# Nanobody substitutions against a Cytophagales DUF4926 domain-containing protein

The nanobody covered a patch of strands and adjoining loops on the target, a DUF4926 domain-containing protein from Cytophagales. This surface mixed nonpolar isoleucines and methionines with acidic residues, histidines and exposed backbone.

Target sequence: MDELKLYNVVALTRAISEHNLRRGDIGVLIDIGPNSHYMLEFADRNGVTYAMPIVSIEGLIKVYLHADMVE

Starting nanobody: EVQLVESGGGVVQPGGSLRLSCAASGFTFSSYYLMWYRQAAGIERELIASINIKGVPSYVDSVKGRFTISRDNSENTMYLQMNSLRAEDTGLYYCAAKRKRRRGRRSPGRADYWGQGTLVTVSS

Predicted starting complex, target first:
């Protein structure tokens, strides 16, 4: 079980409608809070931040950008 | 010169309330995400709440329902209303500001600017 670290890429497991964020939206972990809470940064295609919510571990998963089939 | 100045800390009994203020100057307040952190003795500063440029808040679970972050852009001030205070809420409370990321530029670290902190003591 991998521990989340600063600047890991993550995806939302559920929507956060007050921030106009959808399940599957991808962001970057930019701060680690207590009790498995994380501040995430979501940026648009131009690299401009549009949301920076605090999300609990249950609301996110770590994204691996490339996975070779290593067997 | 950028300044963030916290005020409103003090000594309060468990179950009590305090309202913290963070007065800002020297930057375009309305363009910054704002945060509250707290630091208890012997541990690192912990994020507890944030508020985006549109006034939408986020909280860690330990303060959710008890604390309310808000901002008043006309007064360049952020607030933290703390209700139902507990002993574990004791610590130095810092306000912080981070500019939203712009194309080709990223400021490092958790925040661009930090206040000096205001002490909250919850004791019987």
């Amino acid at each position: 079980m991998d521990e989340l670290k600063l600047y890991n890429v993550v995806a939302l497991t559920r929507a956060i409608s007050e921030h106009n964020l959808r399940r599957g939206d991808i962001g970057v972990l930019i701060d680690i809070g207590p009790n498995s809470h994380y501040m995430l940064e979501f940026a648009d295609r131009n690299g401009v931040t549009y949301a920076m919510p605090i999300v609990s571990i249950e609301g996110l998963i770590k994204v691996y950008l490339h996975a070779d089939m290593v067997e | 010169e950028v300044q963030l100045v916290e005020s409103g800390g003090g000594v309060v009994q468990p179950g009590g309330s305090l309202r913290l203020s963070c007065a800002a100057s020297g930057f375009t307040f309305s363009s910054y995400y704002l945060m509250w952190y707290r630091q208890a003795a012997g541990i690192e500063r912990e994020l507890i709440a944030s508020i985006n440029i549109k006034g939408v808040p986020s909280y860690v679970d330990s303060v959710k329902g008890r604390f309310t972050i808000s901002r008043d852009n006309s007064e360049n001030t952020m607030y933290l209303q703390m209700n139902s205070l507990r002993a574990e809420d004791t610590g130095l409370y810092y306000c912080a500001a981070k500019r939203k990321r712009r194309r080709g530029r990223r400021s490092p670290g958790r925040a661009d600017y930090w206040g000096q902190g205001t002490l909250v003591t919850v004791s019987s």

All structures and binding outcomes here were computed, and none was measured. Numbering runs sequentially along each chain rather than by an antibody scheme. Every substitution was in the binder, and each mutant was made from, and compared with, the best design so far.

## Y33L, Y59K and R110M

Y33 in CDR1 lay against target T49, A51 and M52, Y59 in CDR2 grazed target H37 and I54, and R110 in CDR3 formed a salt bridge with target D31. When Y33L, Y59K and R110M were introduced, the predicted complex was weaker. No reliable pose emerged, so the cause remained unclear.

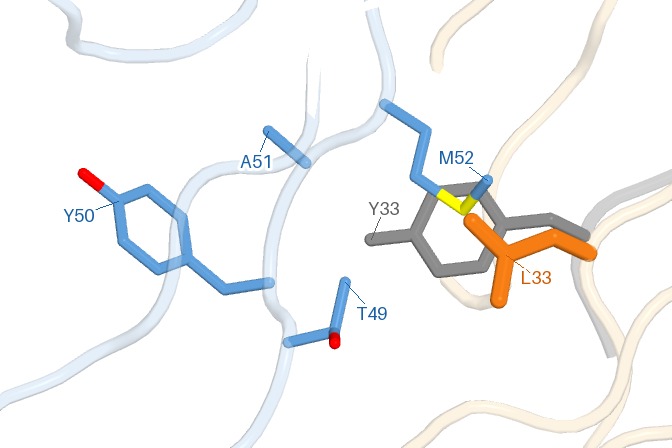
Y33L is shown with the old side chain in gray, the new one in orange and target T49 to M52 in blue. Only one of the repeated predictions is pictured each time, with dashes for its possible hydrogen bonds; the text counts only contacts that most of the models share.

## Y33A and S50L

Y33A removed the same ring, while S50L enlarged a CDR2 serine resting on target I54. The pair was flagged for a predicted affinity loss. The mutant could not be placed confidently, but lost ring packing or crowding near target I54 was plausible.

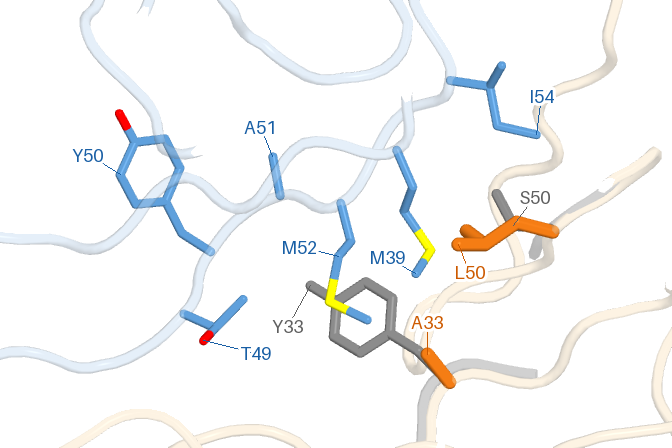
S50L and Y33A are shown with target M39, T49 to M52 and I54.

## R110G

R110G removed the side chain paired with target D31. Taken on its own, it appeared binding-neutral in the prediction and was not kept. The pose was uncertain, though the result suggested a dispensable salt bridge.

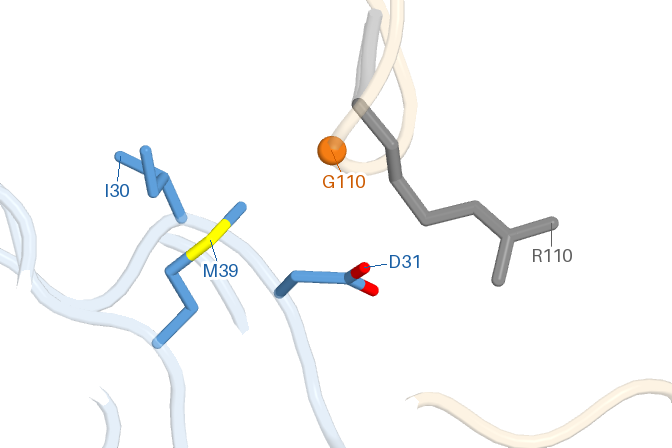
R110G is shown beside target I30, D31 and M39.

## Y33F

Y33F took the hydroxyl off the ring covering target T49, A51 and M52. The modelled complex was about as tight, and the starting design stayed. Phenylalanine preserved the packing, which apparently needed no hydroxyl. Binder S50 gained a hydrogen bond to the target M52 backbone, while binder S58 lost one to target H19.

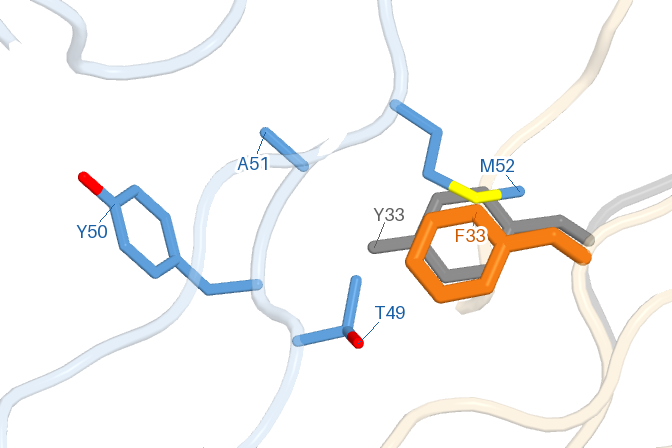
Y33F is shown against target T49 to M52.

## N52S and R103P

N52 in CDR2 brushed target H19, and R103 in CDR3 skimmed the target loop from N46 to V48. N52S with R103P was flagged for a predicted affinity gain, and both were carried forward.

S52 made no steady contact, while P103 settled against target V48. The binder G109 backbone gained a hydrogen bond to target Y7, and binder R106 lost its salt bridge to target E41. Proline may have stiffened CDR3, but neither substitution could be credited alone.

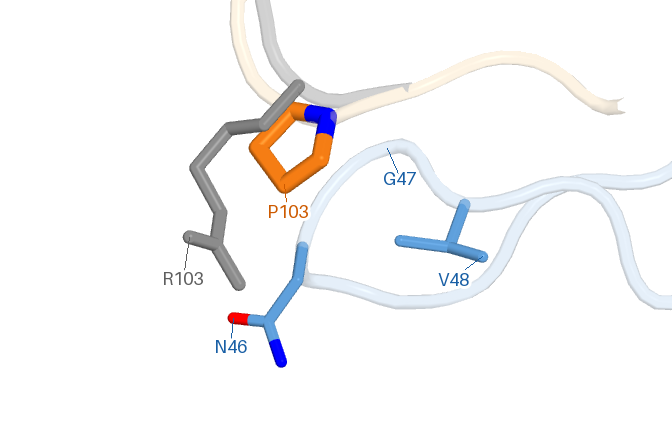
R103P is shown beside target N46, G47 and V48.

## P57L, S58R and Y59T

In CDR2, S58 hydrogen-bonded to target H19 and the I54 backbone and lay against target P53 and I54, while its neighbors P57 and Y59 made only glancing contact. Taken together, P57L, S58R and Y59T were predicted to disfavor binding. There was no dependable pose, though arginine may have been too large for the serine's place.

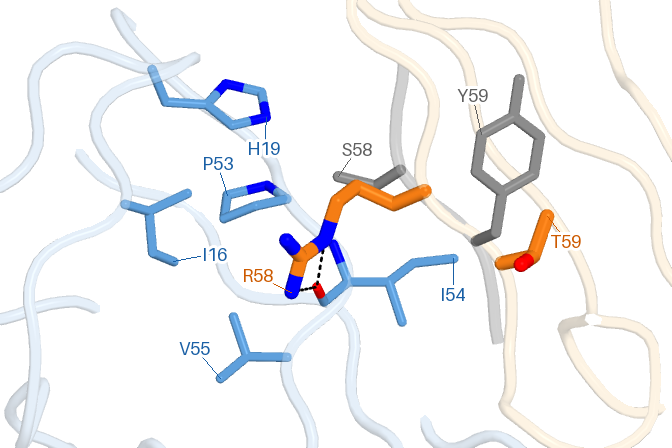
S58R and Y59T are shown near target H19, P53 and I54.

## P57S and R101L

P57 grazed target H19. R101 in CDR3 hydrogen-bonded to the target G47 backbone and, through its own backbone, to target T49. When P57S and R101L were introduced, the computed complex was weaker. Without a trustworthy pose, a loosened CDR2 could not be distinguished from lost polar contacts in CDR3.

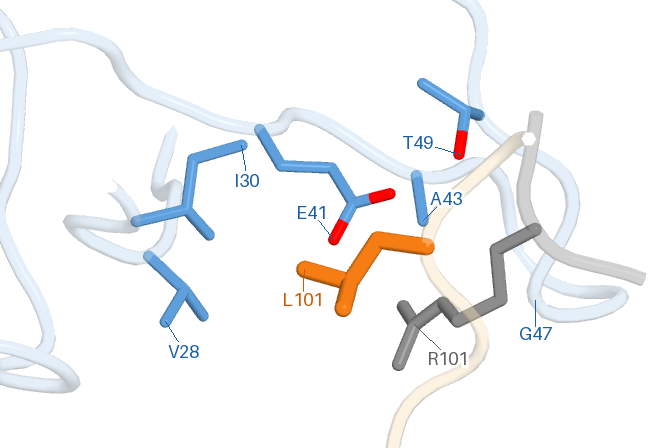
R101L is laid onto the earlier design's pose, near target E41, G47 and T49.

## R110G on the N52S, R103P design

R110 still paired with target D31 when R110G was tried again. It was flagged as leaving predicted affinity about the same and was not kept. Glycine made a backbone-to-backbone hydrogen bond with target I30, perhaps offsetting the lost salt bridge. Binder R101 gained contact with target E41, and binder Y33 lost a hydrogen bond to the target A51 backbone.

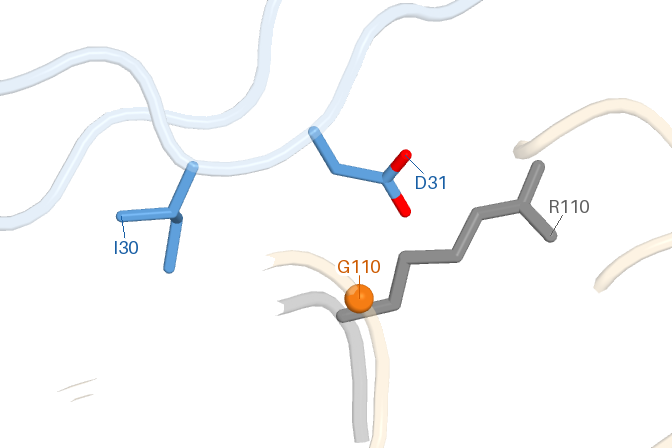
R110G is shown with target I30 and D31.

## Y33F, K98R and R102N

Y33 covered its usual patch and hydrogen-bonded to the target A51 backbone. In CDR3, K98 lay on target I30 and M52, and R102 brushed target G47. Together, Y33F, K98R and R102N appeared to favor binding in the prediction, and all were carried forward.

R98 kept the lysine's packing and added a salt bridge to target E41, plausibly through its longer reach. F33 added contact with target Y50, binder S50 bonded to the target M52 backbone, and N102 stayed peripheral. The salt bridge was a reasonable explanation, but K98R was never isolated.

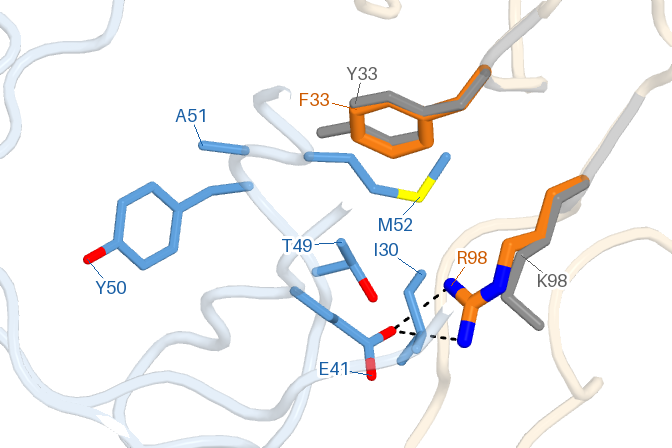
Y33F and K98R are shown with target I30, E41 and T49 to M52.

## F33Y, V56A and K100R

F33 covered target T49 to M52, V56 in CDR2 met target E18 and H19, and K100 in CDR3 lay along target V48 and T49. With F33Y, V56A and K100R, the predicted complex was weaker. Tyrosine hydrogen-bonded to the target backbone but stopped packing against target Y50, alanine lost target E18, and R100 kept the lysine's contacts. Either loss of packing could have contributed.

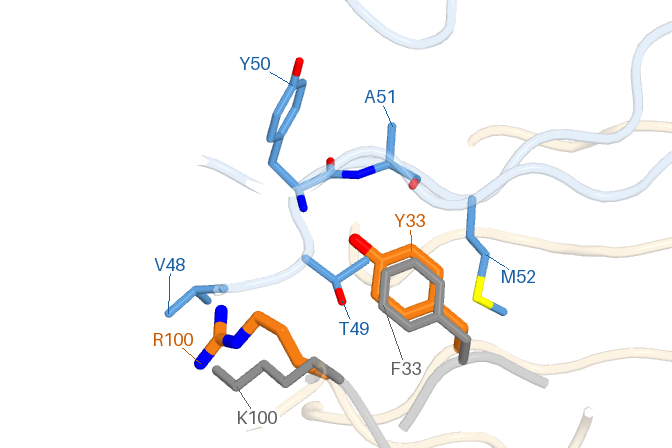
F33Y and K100R are shown along target V48 to M52.

## F33K, M35R and K100D

F33 and K100 lay along target V48 to M52, and M35 in CDR1 rested on target M39. F33K, M35R and K100D were flagged for a large predicted affinity loss. No credible pose was found. Placing charges against largely nonpolar surface was probably costly, and the charge reversal at binder position 100 may have added to it.

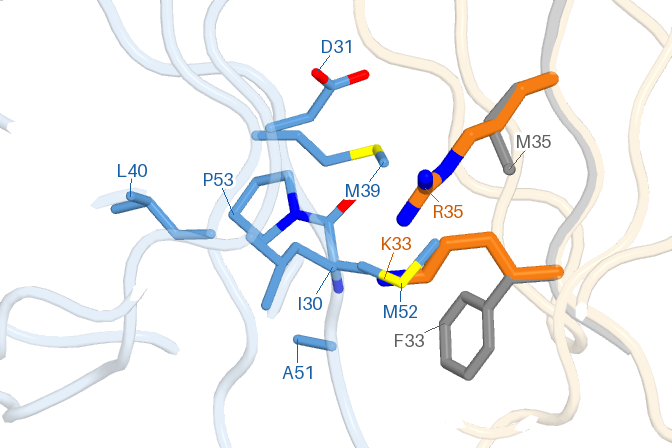
F33K and M35R are laid onto the earlier design's pose, near target M39, A51 and M52.

## F33Y and V56L

F33Y restored the hydroxyl beside target T49 to M52, and V56L enlarged the valine touching target E18 and H19. Taken together, they were predicted to disfavor binding. Tyrosine lost packing with target Y50 and A51, leucine lost target E18, and binder S50 lost its bond to target M52. A new salt bridge from binder R101 to target E41 apparently did not compensate.

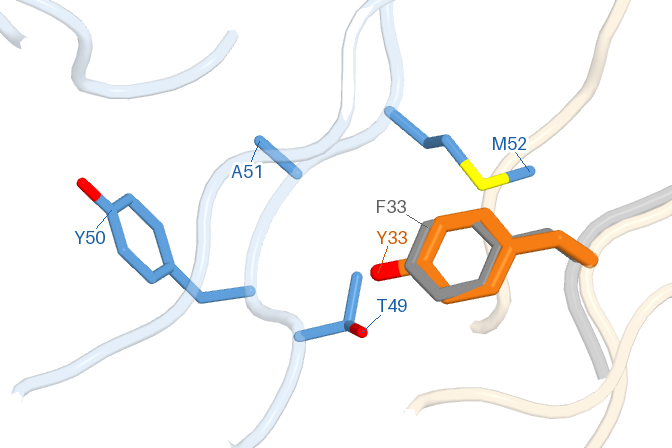
F33Y is shown against target T49 to M52.

## M35Y, K100A and N102R

M35 contacted target M39, K100 contacted target V48 and T49, and N102 skimmed target G47 and V48. When M35Y, K100A and N102R were introduced, the modelled complex was weaker. Tyrosine reached target M52 as well as M39, alanine only grazed target T49, and R102 remained peripheral. Lost lysine packing or the tyrosine's bulk may have been responsible.

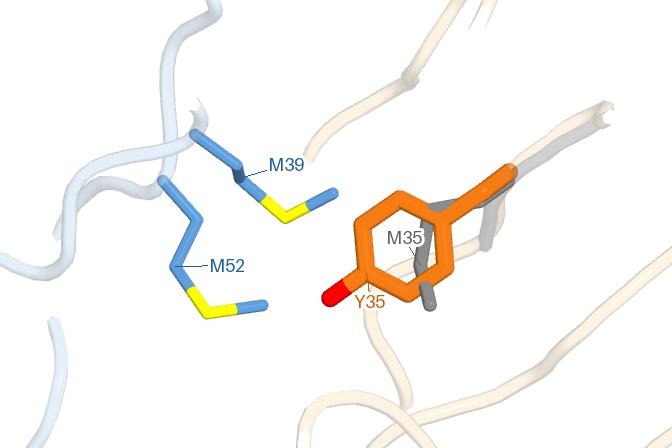
M35Y is shown with target M39 and M52.

## M35Y and R110G

This mutant combined M35Y, facing target M39, with R110G, facing target D31. It was flagged for a large loss of predicted affinity and gave no reliable pose. Since R110G alone had been neutral in earlier designs, suspicion fell on the tyrosine or the combination.

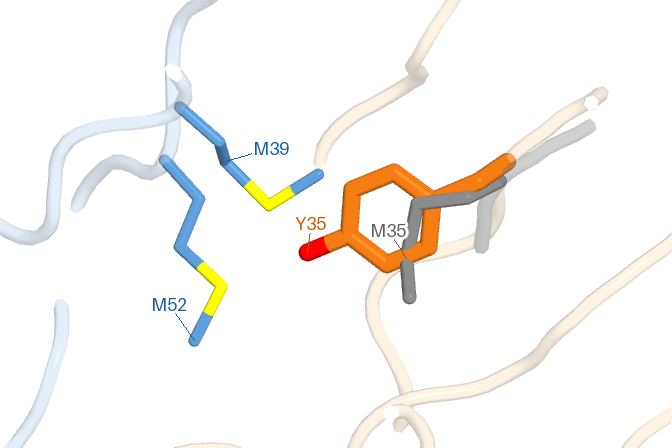
M35Y is shown beside target M39 and M52.

## P103R

P103R reverted a proline that now only brushed target N46 and V48. On its own, it appeared binding-neutral in the model, and proline stayed. Arginine also made little contact, while binder R106 met target V28 and regained its salt bridge to target E41. Proline therefore seemed inessential in this design.

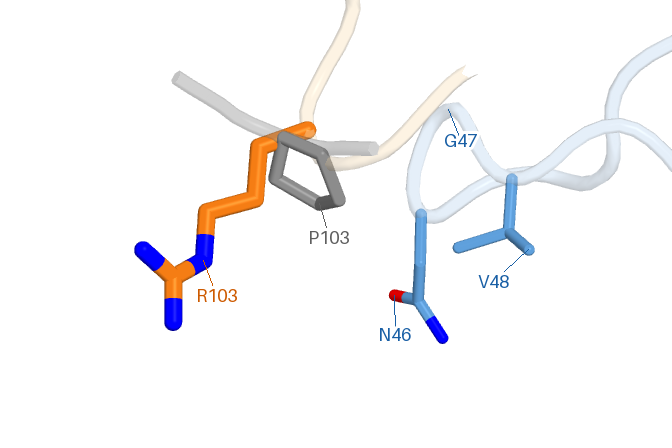
P103R is shown near target N46, G47 and V48.

## F33H, S50M and R101H

F33 covered target T49 to M52, S50 bonded to the target M52 backbone and touched I54, and the R101 backbone paired with target T49. With F33H, S50M and R101H, the predicted complex was far weaker. The pose was unresolved, but disturbing several contacts along one target segment probably compounded the damage.

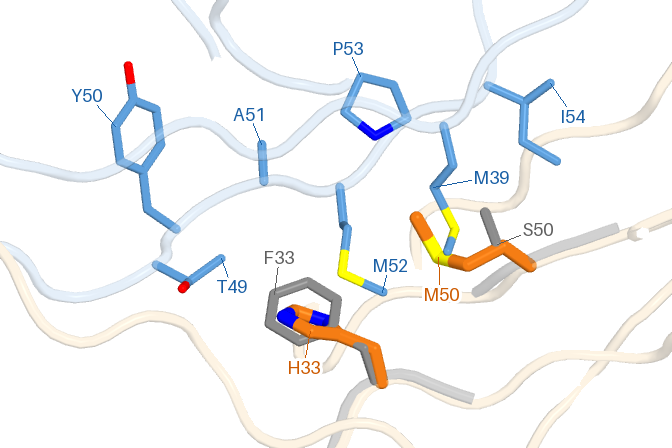
F33H and S50M are laid onto the earlier design's pose, near target M39 and T49 to I54.

## N102R

N102R restored the starting arginine at a position grazing target G47 and V48. It was flagged for a predicted affinity gain and carried forward. Arginine touched those residues just as lightly, so its own contacts did not explain the gain. Neighboring R101 now lay against target E41, hinting at an indirect effect.

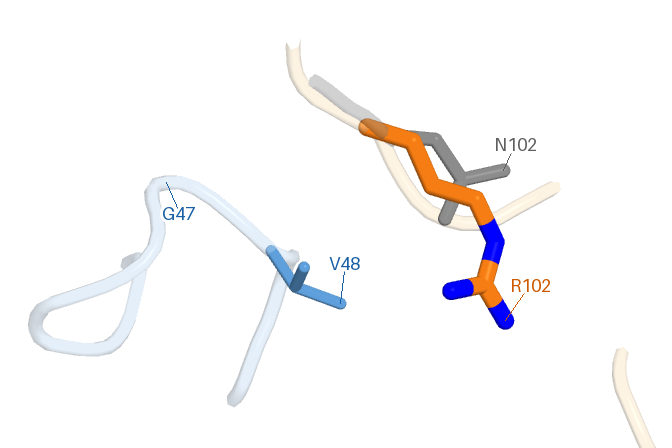
N102R is shown beside target G47 and V48.

## R99H

R99 in CDR3 had no lasting target contact. Taken on its own, R99H was predicted to be binding-neutral and was not kept. Histidine made no steady contact either. The backbone hydrogen bonds to target T49 passed from binder R101 to K100, and R101 left target E41, suggesting that the loop could shift at little cost.

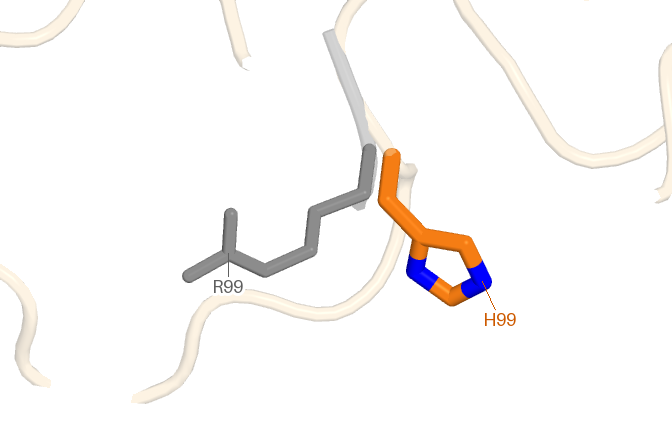
R99H is shown with no target residue close enough to draw.

## F33I, M35Y and V56L

F33 lay on target T49 to M52, M35 on target M39, and V56 on target E18 and H19. When F33I, M35Y and V56L were introduced, the computed complex was far weaker. The mutant could not be positioned reliably. All three side chains remained largely hydrophobic, so shape probably mattered.

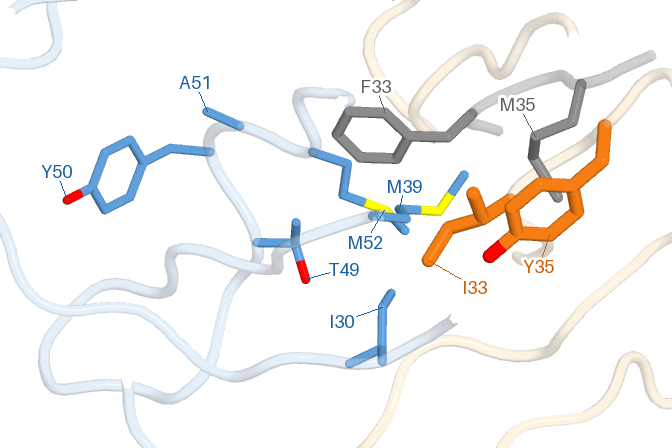
F33I and M35Y are shown with target I30, M39 and T49 to M52.

## The final design: Y33F, N52S, K98R and R103P

The best design overall was the one produced by the N102R reversion: EVQLVESGGGVVQPGGSLRLSCAASGFTFSSYFLMWYRQAAGIERELIASISIKGVPSYVDSVKGRFTISRDNSENTMYLQMNSLRAEDTGLYYCAARRKRRPGRRSPGRADYWGQGTLVTVSS

Its predicted binding was far better than that of the start, and its modelled interface was moderately confident.

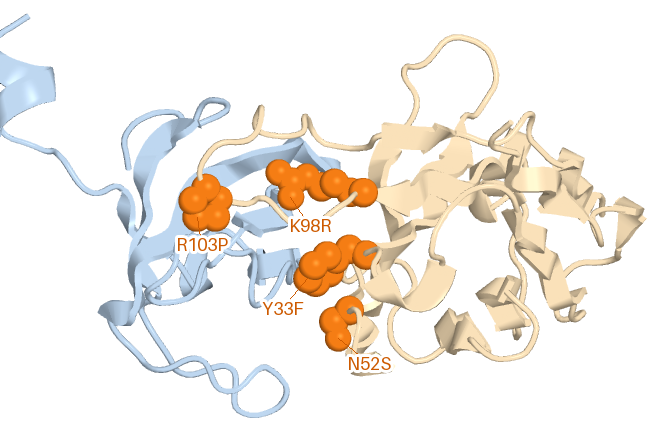
The final complex is shown with the target in pale blue, the binder in pale orange and the side chains that differ from the start as orange spheres.

## What this target wants from a binder

The predictions favored an aromatic ring at binder position 33, phenylalanine in the best design, over target T49 to M52. Around it they favored methionine at 35 against target M39, valine at 56 against target E18 and H19, and small, hydrogen-bonding serines at 50 and 58. Most of these preferences rested on combined substitutions.

In CDR3, the favored arrangement paired R98 and R101 with target E41, laid a long side chain at 100 along target V48 and T49, and bonded the loop's backbone to target T49. Arginine was preferred to asparagine at binder position 102, while 99, 103 and 110 tolerated the single substitutions tried. Framework Y37, E46, L47, V60 and D61 also carried the interface but were never varied.

The predictions argued against combinations that put a charge at binder 33 or 35, removed the ring at 33, added bulk at 35, 50 or 58, or replaced V56 or R101.